The target was an HTH LytTR-type domain-containing protein from Emticicia.

Target sequence: MKQPKIIQKIPREKKIILMESDNNYTIIHLSDGKKLLSGYNLKFYEDRTDNQSFMRLNRSEMINKTFVKLINLDEFSLTLNNGRRVHISRRRMKAFQAWI

Starting minibinder: QNEEEEERPVSLSEAQFRRLVRQLWPEYEGDGVVVRPKRVYREGDSYFIEVLVERGGRTEEVLAELPASEFLRIVSQ

Predicted structure:
């Protein structure tokens, strides 16, 4: 499986925390707090990234398992290491619990 | 290595570049923010836009990728 070119350009010491949809564009959040912007949509990345490391949790956010800090199952959400709170959609909850 | 595609430099007018910045980074349209091109190039079916964002005495490198059709739509309109 061939990784998207923009991901290949990420320096080796930086990791992707999450990818989010923005008006059919994708914002890629890096571990150093920086962001990359892509004109490809989130589904494009969902189809081309490692399913063991990344999972789409709602319409707009796909997260990296490594950066999950806290899981608030009673609130259907999680908090990432960068402090971002991400909602886990009801239809994805079963898959999320199996994946995590 | 033959699957890697060459980076082909792209030259843009100031107006074309400003259309890209307005589309890609509308949050940088405020006073006190200067966005300058660092490098624009085509690789495969995508265009990559590297810019330098200057504000508050700091400079940050920012990168965007666009499919060729989206890039051409923006710079031509």
């Amino acid at each position: 499986m061939k990784q998207p070119k923009i991901i290949q350009k990420i320096p080796r010491e930086k990791k992707i925390i999450l990818m989010e949809s923005d008006n059919n564009y994708t914002i890629i959040h890096l571990s150093d707090g920086k962001k990359l912007l892509s004109g490809y949509n989130l589904k494009f990345y969902e189809d081309r990234t490692d399913n063991q490391s990344f999972m789409r949790l709602n319409r707009s956010e796909m997260i990296n398992k490594t950066f999950v800090k806290l899981i608030n199952l009673d609130e259907f959400s999680l908090t990432l290491n960068n402090g971002r709170r991400v909602h886990i959609s009801r239809r994805r909850m079963k898959a999320f619990q199996a994946w995590i | 290595q033959n699957e890697e595609e060459e980076e082909r430099p792209v030259s843009l007018s100031e107006a074309q570049f400003r259309r890209l910045v307005r589309q890609l980074w509308p949050e940088y349209e405020g006073d006190g923010v200067v966005v300058r091109p660092k490098r624009v190039y085509r690789e495969g079916d995508s265009y990559f836009i590297e810019v330098l964002v200057e504000r508050g005495g700091r400079t940050e490198e920012v990168l965007a990728e666009l499919p060729a059709s989206e890039f051409l739509r923006i710079v031509s309109q």

All structures and binding outcomes described here were computed, and none was measured.

## Candidate 1: L24→F

Binder L24, in the first helix, packed against target Y25 and L37. Relative to the starting design, the first parent, the predicted outcome for L24→F was a large loss. No reliable binding pose emerged. The aromatic ring was probably too bulky for the space leucine had filled.

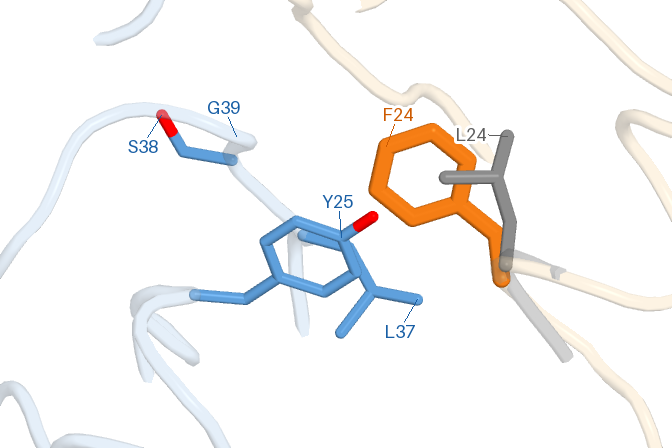
L24→F beside target Y25, L37, S38 and G39, with the old side chain gray, the new one orange and target residues blue. Each close-up shows one of several predicted models, with close polar atoms joined by dashes; the text follows the consensus of the predictions, so the two can differ.

## Candidate 2: A64→F

Binder A64, on the third strand, rested against target L37. A64→F left the modelled hold on the target far looser than the parent's. The complex could not be placed with confidence. Both neighbors of A64 hydrogen-bonded to the target backbone, so a large ring here may have pried the strands apart.

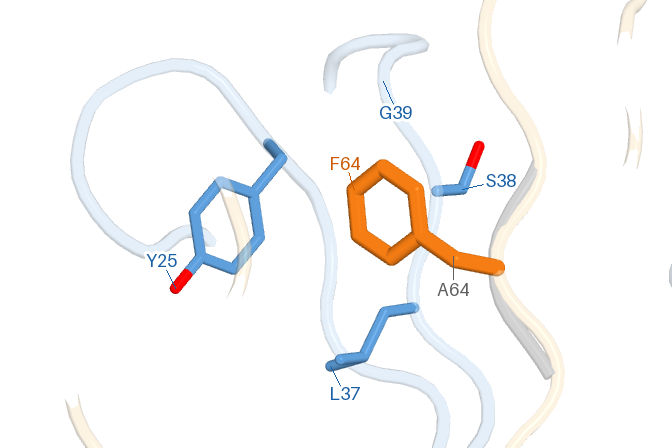
A64→F with target Y25, L37, S38 and G39.

## Candidate 3: L66→T

Further along that strand, binder L66 lay against target Y25. L66→T badly hurt predicted binding, and the pose became uncertain. Threonine is shorter, more polar and branched at the β-carbon, and may have failed to fill leucine's place between the binder's core and the target.

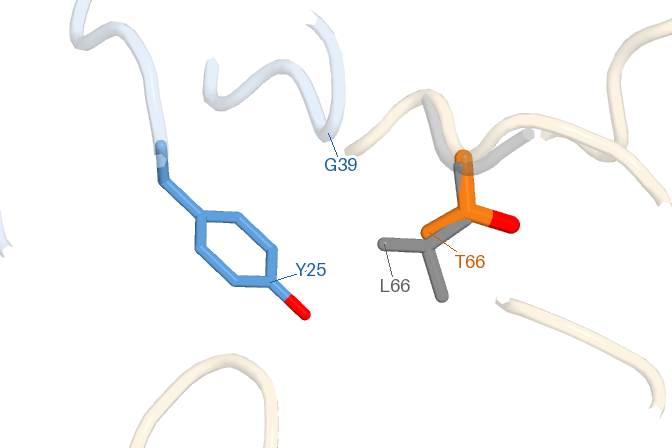
L66→T near target Y25 and G39.

## Candidate 4: L24→N

This change returned to the binder leucine that met target Y25 and L37. With L24→N, the binder likely ranked below the parent. Asparagine still touched L37 but lost Y25, and binder Q23 lost its hydrogen bond to Y25 as well. Together with the phenylalanine result, this suggested a site needing both leucine's moderate size and its nonpolar surface.

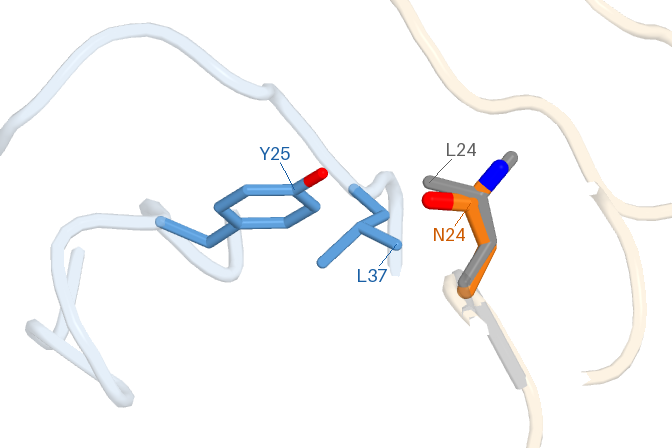
L24→N with target Y25 and L37.

## Candidate 5: S46→L + L63→W

Binder S46, on the second strand, hydrogen-bonded to target Y40. Binder L63 packed against target I6 and L36 and paired its backbone with L37. The S46→L + L63→W variant was predicted to be a much weaker binder than the parent, and it had no dependable pose. Losing the serine hydroxyl or crowding in a tryptophan could each have been responsible.

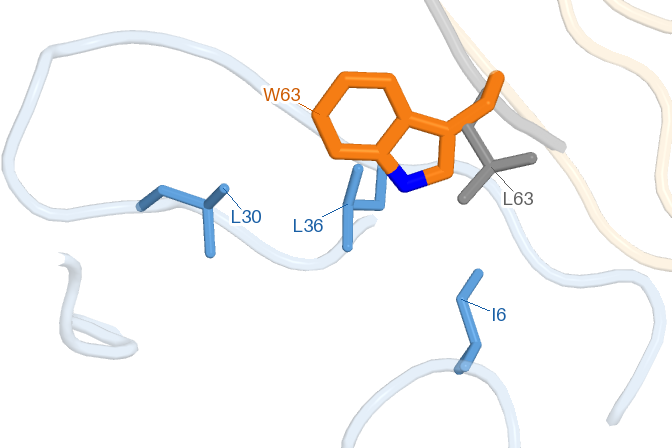
L63→W, laid onto the parent's pose, with target I6, L30 and L36.

## Candidate 6: E70→D

Binder E70, in the second helix, lay against target Y25 and hydrogen-bonded to it. Swapping in E70→D gave a weaker binder in the prediction. Aspartate lost both interactions and only grazed target G39. The shorter side chain probably kept the cost of a charge at the interface without the hydrogen bond that offset it.

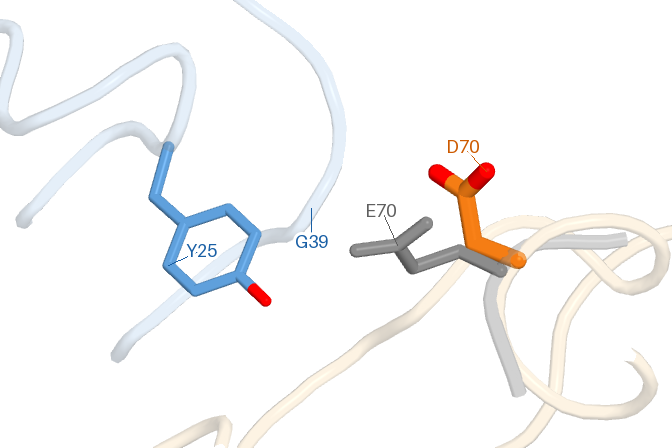
E70→D beside target Y25 and G39.

## Candidate 7: E29→M + E43→Q

Binder E29 sat in a loop without lasting target contact, while E43, on the first strand, formed salt bridges with target K5 and K9. Against the parent, the computed outcome for E29→M + E43→Q was a gain, and this became the new parent.

Q43 packed against K5 and hydrogen-bonded to K9, M29 stayed clear of the target, and binder E4 gained a salt bridge to target K2. A neutral amide could evidently serve these lysines, but neither change was tested alone, so neither could take the credit.

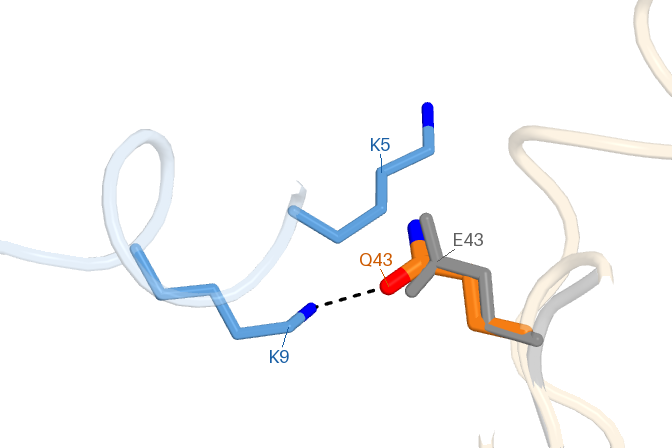
E43→Q with target K5 and K9.

## Candidate 8: E70→I

In the new parent, binder E70 still hydrogen-bonded to target Y25. E70→I tightened the predicted hold on the target and was carried forward. Isoleucine only brushed Y25 and G39, so new packing hardly explained it. More plausibly, partly burying a carboxylate had cost more than its hydrogen bond returned, which also fitted the aspartate result.

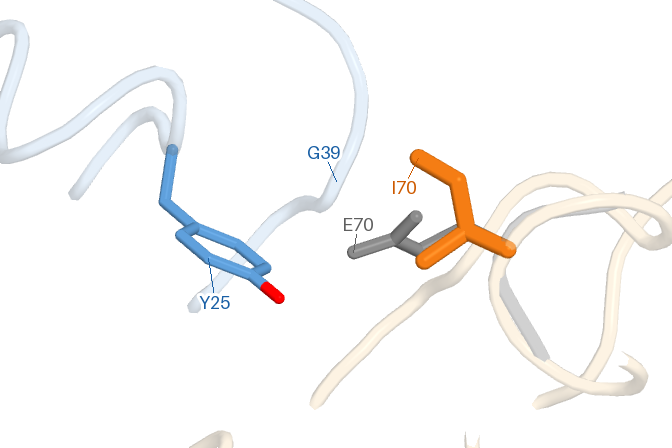
E70→I near target Y25 and G39.

## Candidate 9: R55→Q

Binder R55, on the second strand, had no persistent contact with the target. R55→Q helped predicted binding and joined the parent. Glutamine made no lasting contact either, so the contacts offered no explanation. Removing a positive charge may have eased the approach to a lysine-rich target.

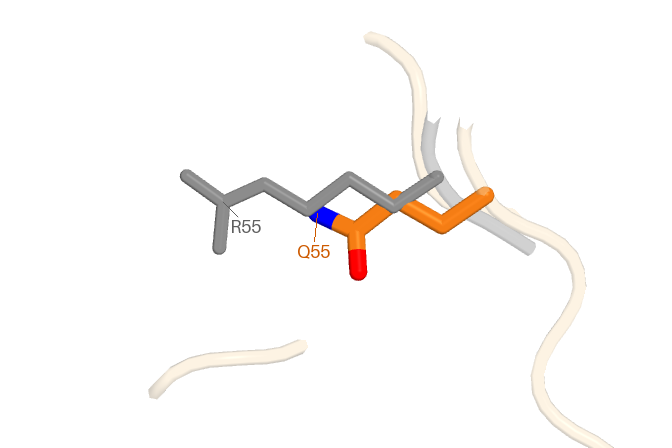
R55→Q, with no target residue close enough to draw.

## Candidate 10: F48→Y

Binder F48, also on the second strand, packed against K5, I6 and K9 in a target helix. With F48→Y, the binder likely fell below the parent. Tyrosine kept only K9, although binder E65 picked up a hydrogen bond to target S38. The added hydroxyl probably suited this nonpolar patch poorly and displaced the ring.

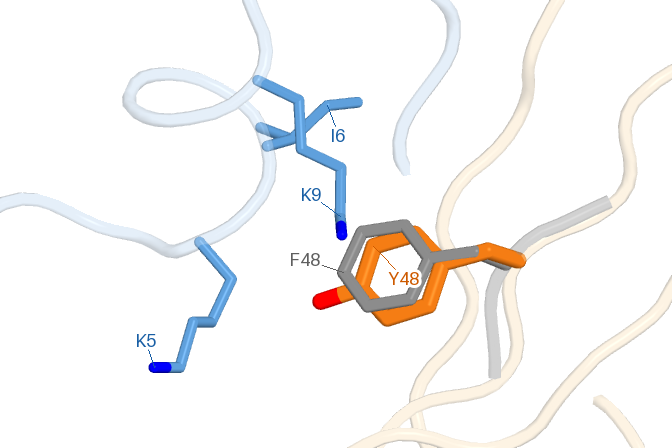
F48→Y against target K5, I6 and K9.

## Candidate 11: I70→E

Binder I70 by now made only a glancing contact with target G39. The I70→E variant, which restored the original residue, was computed to be a weaker binder than the parent. Glutamate regained its packing and hydrogen bond with target Y25, so the richer set of contacts came with the poorer outcome. This supported the idea that charge was costly here.

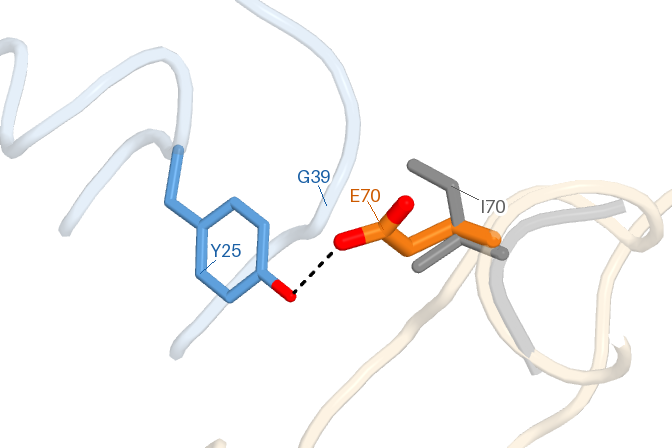
I70→E with target Y25 and G39.

## Candidate 12: Q1→N

Binder Q1, at the start of the N-terminal loop, had no steady partner on the target. With Q1→N swapped in, the design was expected to bind much like the parent, and the change was not kept. Asparagine also stayed free, as one might expect of a similar amide on a loose end.

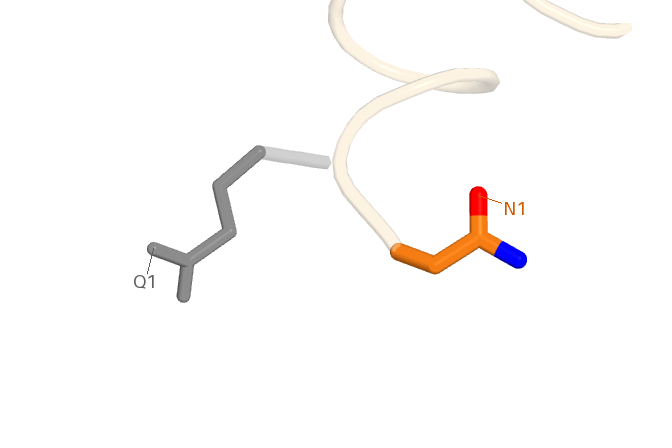
Q1→N, with the parent laid onto the new pose and no target residue near enough to draw.

## Candidate 13: L24→K + A64→N

Binder L24 and A64 both touched target L37, and L24 also met Y25. The predicted outcome for L24→K + A64→N was a large loss against the parent. No trustworthy pose was found. Putting a charge and an amide against one hydrophobic patch probably disrupted it, though their separate shares were unknown.

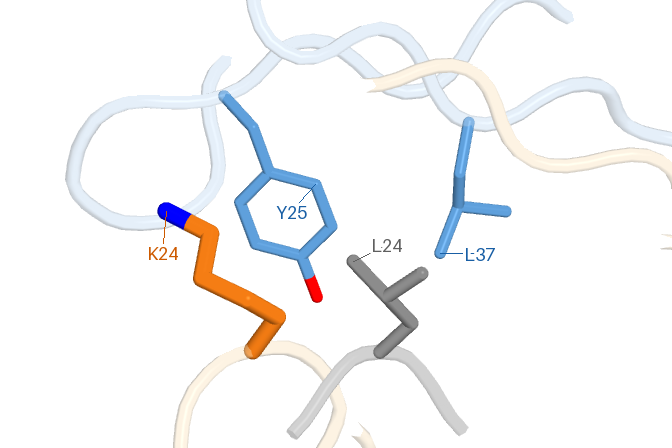
L24→K beside target Y25 and L37.

## Candidate 14: V62→A

Binder V62 lay on the third strand but made no sustained target contact. V62→A left the modelled hold about as it was, and the parent was retained. Alanine did not engage the target either, suggesting that this side chain mattered little despite sitting next to L63.

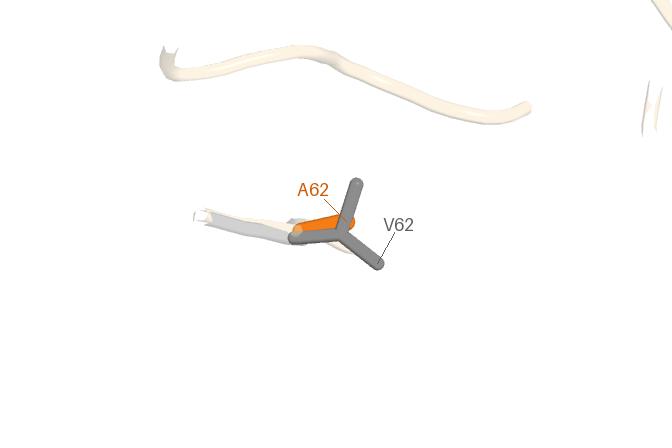
V62→A, with no target residue in drawing range.

## Candidate 15: E4→M + E7→Y

In the binder's N-terminal loop, E4 formed a salt bridge with target K2, and E7 with target K9. E4→M + E7→Y severely hurt predicted binding and left the pose unresolved. The lysines probably needed acidic partners from this loop, but the paired change could not show which glutamate mattered more.

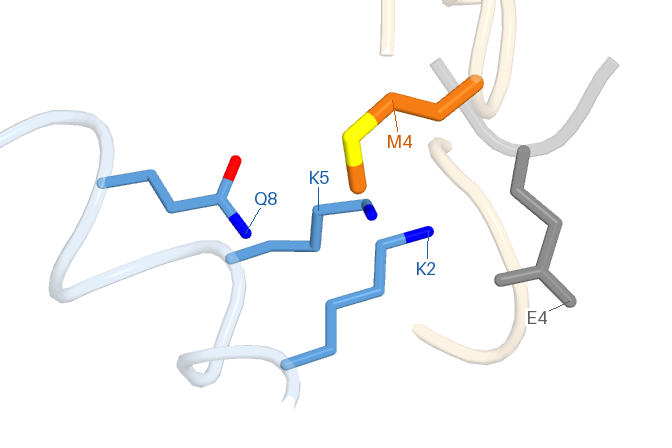
E4→M, laid onto the parent's pose, with target K2, K5 and Q8.

## Candidate 16: G30→Q

Binder G30 sat in a loop with no lasting target contact. With G30→Q, the binder likely ranked beneath the parent. Glutamine made no steady contact either, so the interface did not explain the result. The loop may have relied on backbone angles that glycine adopts most easily.

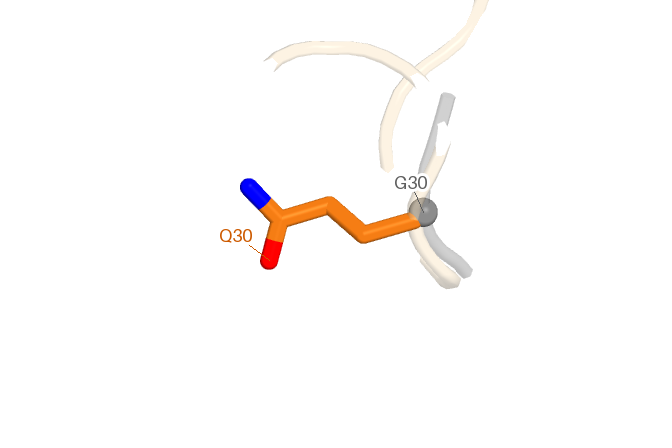
G30→Q, with no target residue close enough to show.

## Candidate 17: L66→I

In this parent, binder L66 only skimmed target Y25, G39 and Y40. The L66→I variant was predicted to be the weaker binder. Isoleucine kept just a faint contact with G39, and binder Y41 stopped packing against target K9. Binder E65 lost its hydrogen bond to target Y45, while gaining packing with target P4 and a hydrogen bond to the backbone of target I6. Isoleucine and threonine are both β-branched, so leucine's shape probably helped seat this strand.

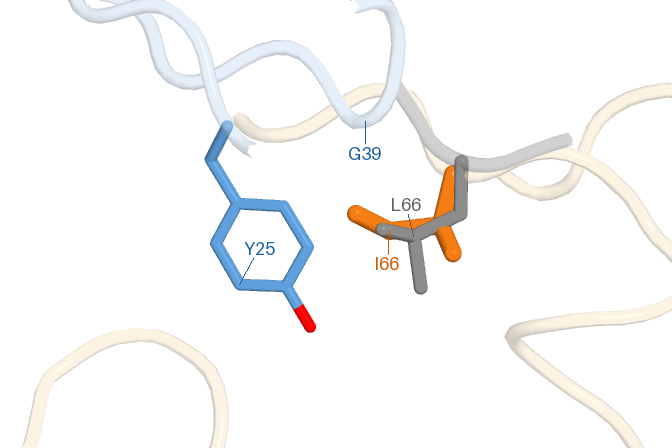
L66→I near target Y25 and G39.

## The final design

The best design was candidate 9, carrying E29→M + E43→Q + R55→Q + E70→I. It was predicted to bind far better than the starting design, with a confidently modelled interface.

Final sequence: QNEEEEERPVSLSEAQFRRLVRQLWPEYMGDGVVVRPKRVYRQGDSYFIEVLVEQGGRTEEVLAELPASIFLRIVSQ

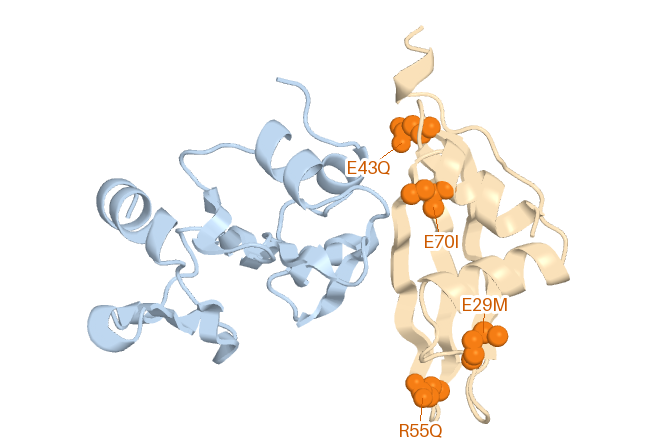
The final complex, with the target pale blue, the binder pale orange and the side chains that differ from the start as orange spheres.

## What the target wanted

The predictions favored a binder strand paired with the target backbone, through L63 to target L37 and E65 to target L37 and G39, with P67 against target G39 and Y40. Around that strand they favored closely fitted nonpolar side chains: leucine at binder 24 against target Y25 and L37, a small alanine at 64, leucine at 66, and phenylalanine at 48 against the target helix. Every replacement tried at these positions lowered predicted binding, as did changing binder S46 and L63 together.

Target K2, K5 and K9 were met by binder E4, E5 and E7, with hydrogen bonds to K9 from Y41 and Q43. The predictions favored keeping that loop acidic, although position 43 did not need a charge. Binder Q23, S46 and E65 supplied hydrogen bonds to target Y25, Y40 and Y45, respectively. At binder 70, isoleucine was preferred to an acid, even one that hydrogen-bonded to Y25.

Away from the interface, the predictions favored glutamine over arginine at binder 55 and keeping glycine at 30, and were indifferent to the changes tried at 1 and 62. The main things they argued against were extra bulk beside the paired strands, polar groups on the hydrophobic patches, and β-branching at binder 66.